The target is a CBS domain-containing protein from Verrucomicrobiota.

Target sequence: MNTSISTLLRRKGSTAFSVAPNVTVAEAVHEMNSHKVGSVLITDGGRLVGIFTERDVLTRVVPADIDPKKHAVAEVMTRDPLTIAPEATVQEVMDIFANRRFRHLPVIVDGRVVGLISIGDVSRWVADTHRHEAEQLKQYITGGYSV

Starting minibinder sequence: QERAYSREEFFRLALIYGELEAASDNGDYESMIRILRENFRSPEELEEFFEFFGLDRREFARLLRLLQ

This is the structural model for those sequences.
């Protein structure tokens, strides 16, 4: 599908939550929980410097026995994360998610965050957009073959 | 284990995710169980699906027990 991410952001909203690099891991986790999101962006002076996710808690914080109240989120975040432009297509983003274990992609224009696309956002869009095709294929198969 | 999905595999999984989410939104847990049973043959496949989409295993713990 050649639909742009900007179209998706316009339809689904583009809210992305962020924290400063010097907040603690515990504060970053609290921000994620209070907004019911799986990631927060790390910004410094309006610039994106990292991303911190629930996966990072499982793979970096817990295994290293890091005290979340005593360590800055910048110590465990992913620095300089992969980003996309709003002109990127849904297909390009699907390819990134299919080939990588990222679940979130910041959307950037001129060094500024304009939104965040999650694997769930893309998956919901794909399912909603192609529900009719799936239903038509099921009807064709069923109607052409007696069960 | 972590692996890359083909475009076709991701598309199929995205459709399953969307159907599951619609059933969950309607509180239709029987359909959720049916969707999971029809599309995943093993606990390993199901765990990969949950991990890939970042689904909360606690929310599905009851459903996982019913699938086994």
């Amino acid at each position: 599908m050649n639909t742009s991410i900007s179209t998706l952001l316009r339809r689904k909203g583009s809210t992305a939550f962020s924290v400063a690099p010097n907040v603690t891991v515990a504060e970053a986790v609290h921000e994620m929980n209070s907004h019911k999101v799986g990631s927060v962006l790390i910004t410094d002076g309006g610039r994106l410097v990292g991303i911190f996710t629930e996966r990072d808690v499982l793979t970096r914080v817990v295994p290293a026995d890091i005290d979340p109240k005593k360590h800055a989120v910048a110590e465990v975040m992913t620095r300089d994360p992969l980003t996309i432009a709003p002109e990127a297509t849904v297909q390009e983003v699907m390819d990134i998610f299919a080939n990588r274990r990222f679940r979130h992609l910041p959307v950037i224009v001129d060094g500024r965050v304009v939104g965040l696309i999650s694997i769930g956002d893309v998956s919901r869009w794909v399912a909603d957009t192609h529900r009719h095709e799936a239903e038509q294929l099921k009807q064709y198969i069923t109607g052409g073959y007696s069960v | 284990q972590e692996r890359a999905y083909s475009r076709e595999e991701f598309f199929r999984l995205a459709l399953i995710y969307g159907e599951l989410e619609a059933a969950s939104d309607n509180g239709d847990y029987e359909s959720m169980i049916r969707i999971l049973r029809e599309n995943f043959r093993s606990p390993e496949e199901l765990e990969e699906f949950f991990e890939f989409f970042g689904l909360d295993r606690r929310e599905f713990a009851r459903l996982l027990r019913l699938l086994q």

All structures and binding effects here are computed rather than measured, and they may be mistaken.

## R7Y and F10M

Binder R7 touches target Q91 and forms a salt bridge with D95, while binder F10 nestles among target M94, F97, A98, I119 and V122. Do R7Y and F10M reduce predicted affinity?

Yes, they reduce it, so the starting design remains the incumbent. The candidate cannot be placed reliably on the target. Losing the charge pair, the aromatic packing or both may be responsible.

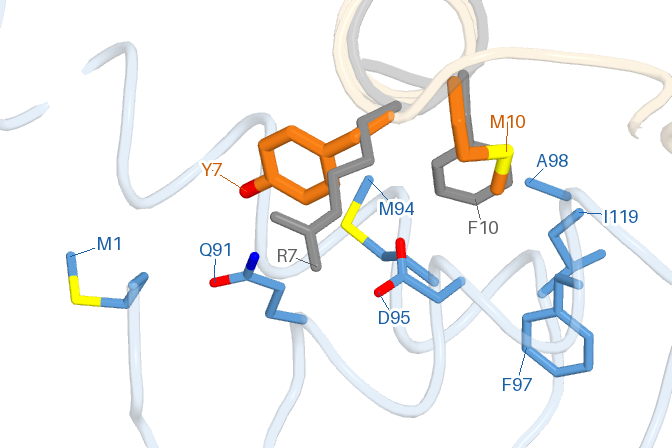
R7Y and F10M near target M94, D95 and F97, with old side chains gray, new ones orange and target residues blue. The close-ups each come from a single predicted structure, whose polar contacts are dashed; only those that persist from model to model count as bonds in the text.

## A14M

In binder helix 1, A14 rests against target S123 and V126. What does A14M mean for engagement?

Engagement is predicted to weaken. No dependable pose emerges, so the contacts offer no explanation.

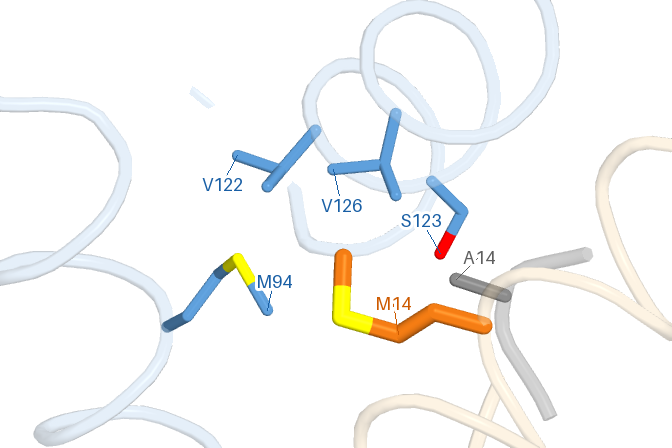
A14M beside target M94, V122, S123 and V126.

## A14G and E51I

Binder A14 meets target S123 and V126; E51, in helix 3, pairs with target R55 and R101 and makes a backbone hydrogen bond to R103. Would A14G with E51I be a step backward?

Yes, modelled binding worsens greatly, and the pose is uncertain. Glycine may loosen the helix, and isoleucine cannot form salt bridges.

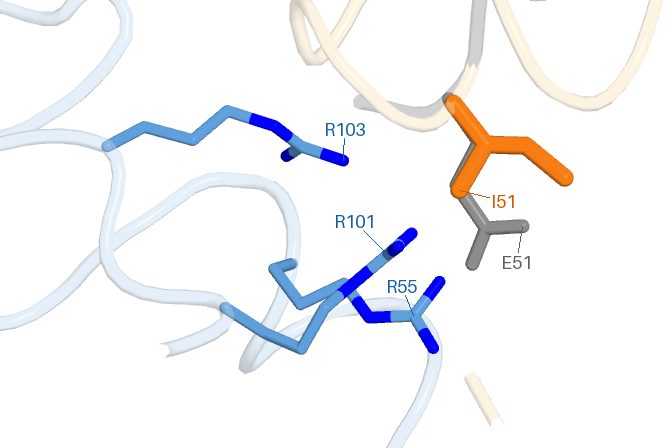
E51I laid onto the incumbent's pose, near target R55, R101 and R103.

## F52L

F52, in binder helix 3, contacts target F97 and I119 and makes a backbone hydrogen bond to R103. Is the F52L candidate predicted to bind more strongly?

Yes, and it becomes the incumbent. Leucine keeps the I119 and R103 contacts but leaves F97. Binder F11 gains target M94, binder E51 gains a salt bridge to R103, and binder A14 loses target V126. The smaller side chain may let the interface resettle.

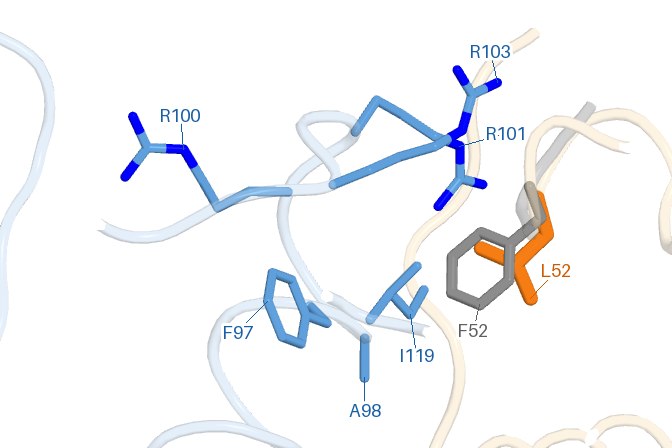
F52L near target F97, R103 and I119.

## L15K

L15, in binder helix 1, lies against target V126, A127 and H130. Does L15K favor or disfavor binding?

It strongly disfavors predicted binding, leaving no reliable pose. Lysine's charge probably suits this largely nonpolar patch poorly.

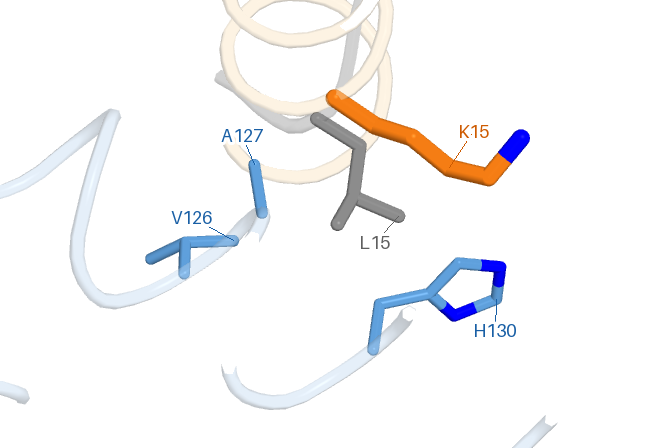
L15K beside target V126, A127 and H130.

## G18V and A22E

Along binder helix 1, G18 only grazes target S123, R124 and A127, and A22 scarcely reaches target R131. How do G18V and A22E rate?

They are predicted to be beneficial, and both carry forward. Valine sits firmly against the residues glycine grazed, while glutamate forms a salt bridge with R131. Either the filled gap or the charge pair could supply the gain.

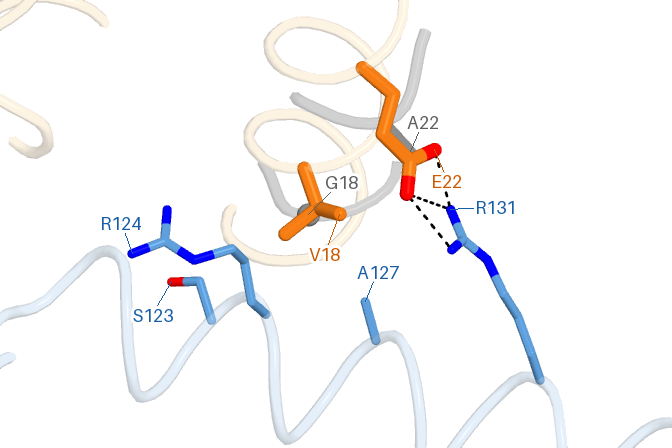
G18V and A22E with target S123, R124, A127 and R131.

## Y5F and A14M

Binder loop residue Y5 touches target A98, and their backbones share a hydrogen bond; binder A14 now contacts only target S123. Do Y5F and A14M reduce affinity?

No, computed affinity rises, giving a new incumbent. F5 keeps the A98 interactions and adds target R101, while M14 spans target M94, S123 and V126. Broader packing may help, but A14M alone hurt the starting design. Either its value depends on its neighbors or Y5F outweighs its cost.

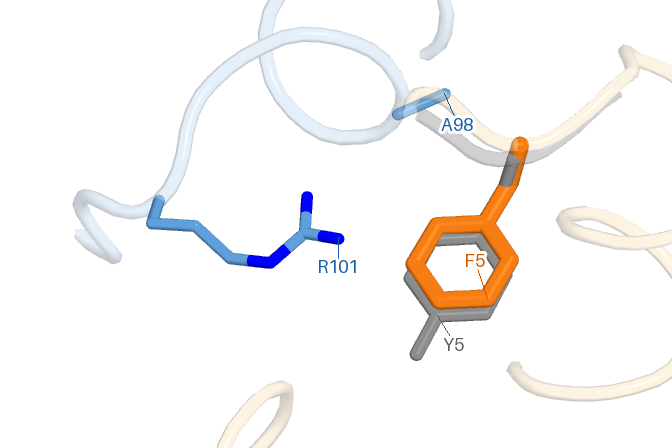
Y5F beside target A98 and R101.

## R3L and V18A

Binder loop residue R3 makes a backbone hydrogen bond to target R101, and binder V18 covers target S123, R124 and A127. What do R3L and V18A do to engagement?

Much weaker engagement is expected. L3 touches R101 without the hydrogen bond, and A18 only skims its patch, although binder E21 gains packing against R124. Both losses could contribute.

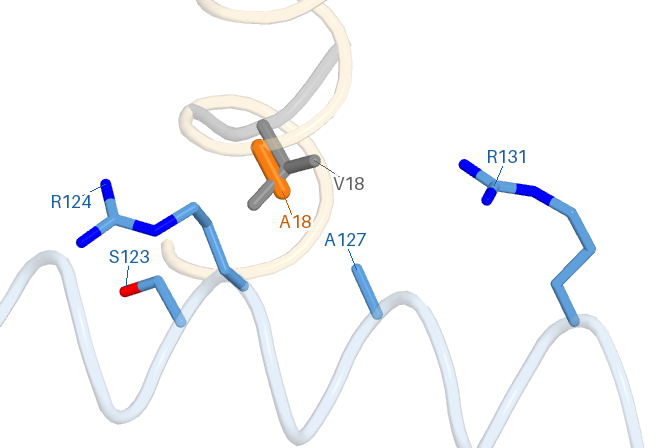
V18A near target S123, R124, A127 and R131.

## Y17H and F53H

Binder Y17, in helix 1, leans on target S123, and F53, in helix 3, on target I119. Would Y17H with F53H set the binder back?

Yes, predicted binding falls sharply, with no trustworthy placement. The smaller, more polar histidines may pack less well.

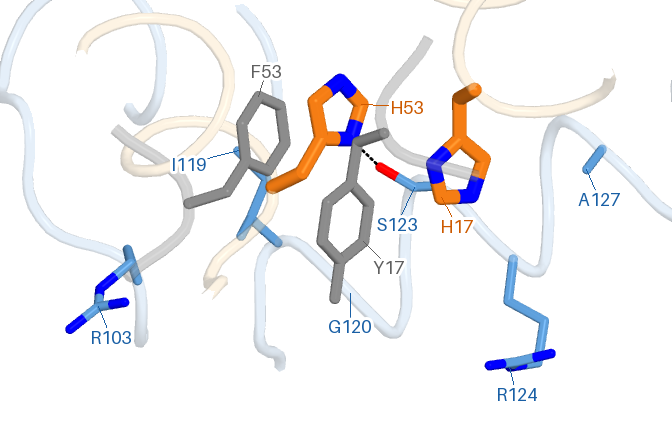
Y17H and F53H around target I119, G120 and S123.

## V18A

Binder V18 fills the space by target S123, R124 and A127. Is a candidate with V18A alone predicted to bind more strongly?

No, it is predicted to bind more weakly. Alanine hardly reaches S123 and A127, though binder L15 picks up target V126. Valine's bulk appears useful, and the larger drop alongside R3L suggests that the loop change carries its own cost.

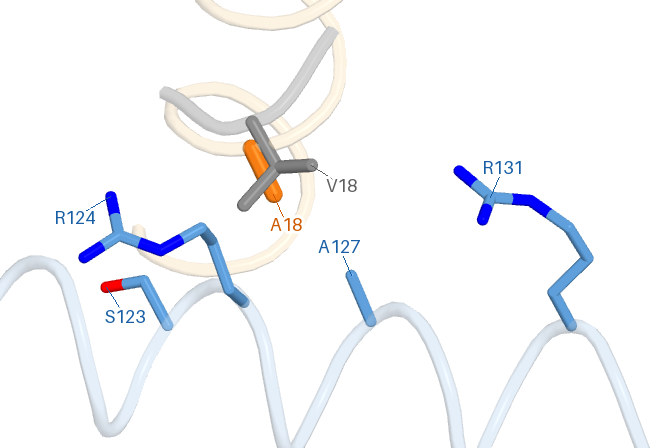
V18A facing target S123, R124 and A127.

## F53Y

Binder F53 sits against target I119. Does adding a hydroxyl through F53Y favor or disfavor binding?

In the prediction it does neither, and the incumbent stays. Tyrosine retains I119 and also touches and hydrogen-bonds to target S123. Binder Y17 loses S123, while binder E21 gains packing on target R124, so gains and losses may cancel.

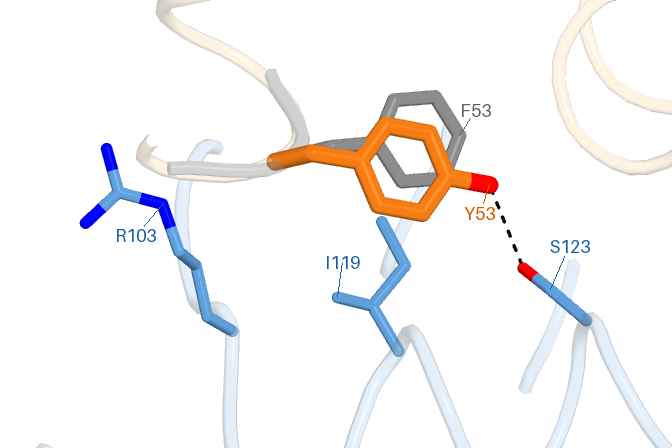
F53Y with target R103, I119 and S123.

## Y17R and E51N

Binder Y17 touches target S123, while binder E51 has a salt bridge to target R55 and a backbone hydrogen bond to R103. How do Y17R and E51N rate?

They are predicted to be harmful. R17 finds no lasting contact, and N51 keeps only the backbone bond. Lost packing, the lost salt bridge or both could explain the decline.

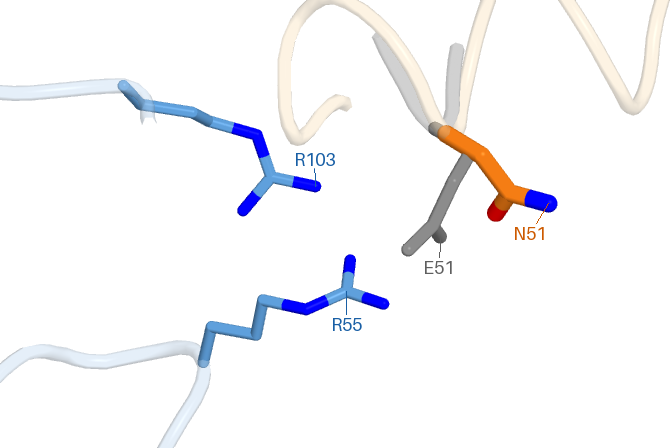
E51N beside target R55 and R103.

## F5H and L15M

Binder F5 contacts target A98 and R101, and binder L15 meets target A127 and H130. Do F5H and L15M lower affinity?

Yes, modelled affinity drops. H5 keeps the backbone pairing with A98 and adds a hydrogen bond to that backbone, but gives up the packing. M15 trades target H130 for V126. The new contacts seem not to repay those lost.

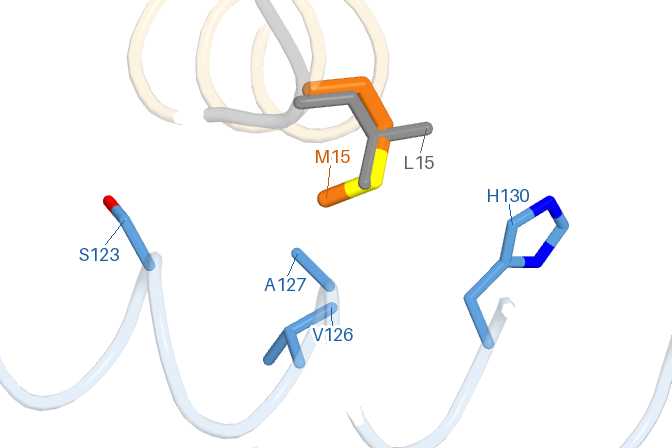
L15M near target V126, A127 and H130.

## F10E

Binder F10 is surrounded by target M94, F97, A98 and I119. What is the consequence of F10E for engagement?

Far weaker engagement is predicted, without a credible pose. Glutamate would put a charge in a hydrophobic pocket, probably at a heavy cost in shedding water.

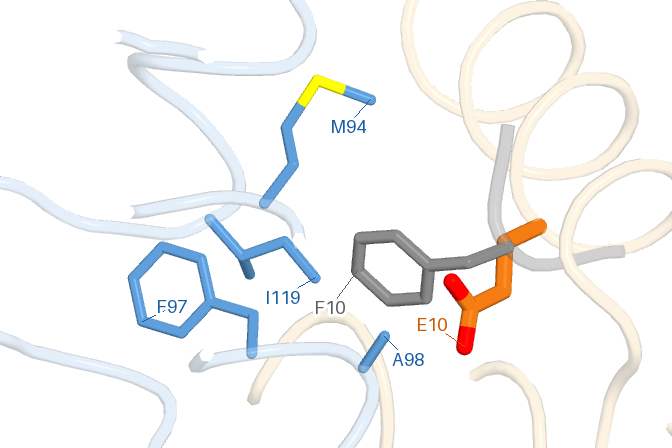
F10E among target M94, F97, A98 and I119.

## M14R and L52I

Binder M14 reaches target M94, S123 and V126; binder L52 touches target I119 and makes a backbone hydrogen bond to R103. Would M14R with L52I be a step backward?

Yes, a large one for predicted binding, and the pose is unresolved. Arginine may bury a charge, while isoleucine's branching near the backbone may fit poorly.

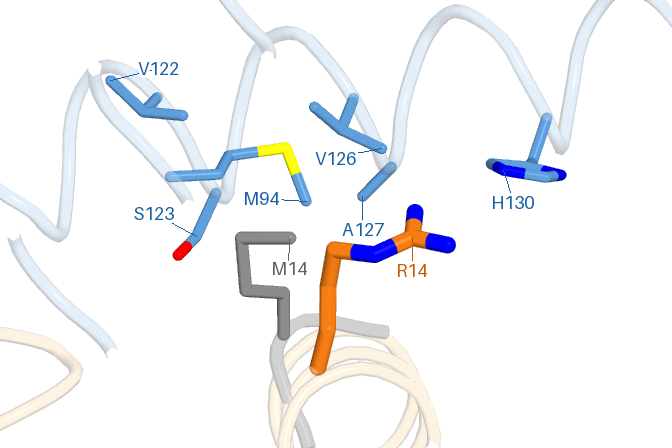
M14R near target M94, S123 and V126.

## R7M and L15P

Binder R7 contacts target Q91 and pairs with D95, while binder L15 rests on target A127 and H130. Is the R7M and L15P candidate expected to bind more strongly?

No, it is expected to bind far more weakly, and its placement is unclear. Methionine cannot keep the salt bridge, and proline likely disrupts helix 1.

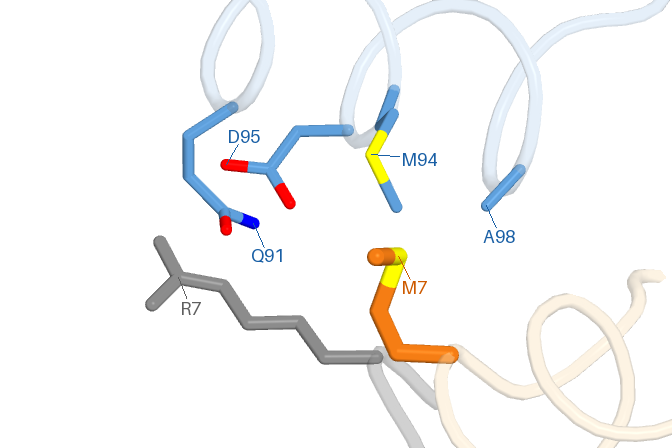
R7M beside target Q91, M94, D95 and A98.

## F53M

The ring of binder F53 lies on target I119. Does F53M favor or disfavor binding?

It heavily disfavors computed binding. Methionine still touches I119, but binder L52 no longer does. The ring may brace its neighbor, though the contacts only partly explain so large a drop.

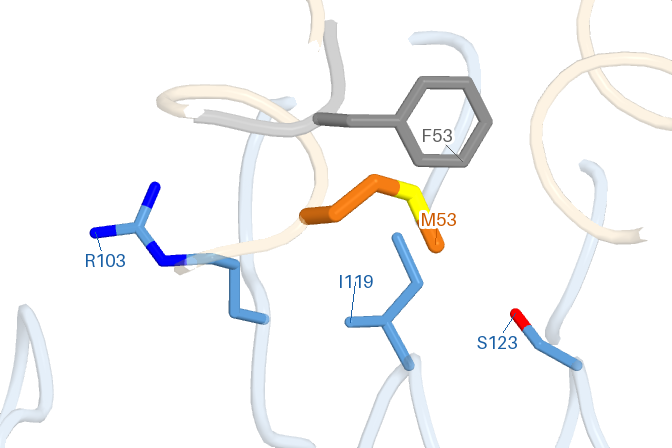
F53M near target R103, I119 and S123.

## What does this target want?

The best design carries Y5F, A14M, G18V, A22E and F52L, and is predicted to bind far better than the start.

Final sequence: QERAFSREEFFRLMLIYVELEEASDNGDYESMIRILRENFRSPEELEEFFELFGLDRREFARLLRLLQ

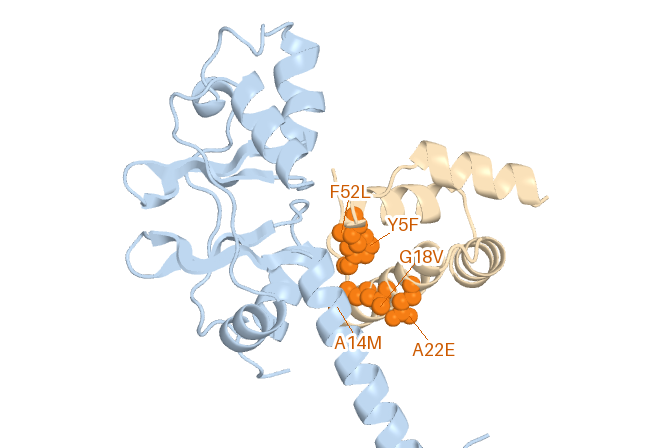
The final complex, with the target pale blue, the binder pale orange and changed side chains as orange spheres.

The predictions favor a nonpolar face on binder helix 1: phenylalanine at 10 against target M94, F97, A98 and I119, leucine at 15 by target A127 and H130, and valine rather than alanine at 18. In helix 3, they favor leucine over phenylalanine at 52 and either phenylalanine or tyrosine at 53, both positions meeting target I119. Binder F5 and M14 are supported only as a pair.

Around this core, the favored design matches charges: binder R7 with target D95, and binder E21, E22 and E51 with target R124, R131 and R55, respectively. It also retains binder Y17 and the backbone hydrogen bonds at loop positions 3 and 5, although no candidate isolates these features.

The predictions argue against charge at binder positions 10 and 15 and methionine at 53. Less directly, paired changes warn against glycine or proline within helix 1, arginine at 14, histidine in place of the contacting aromatics, and removing the salt bridges.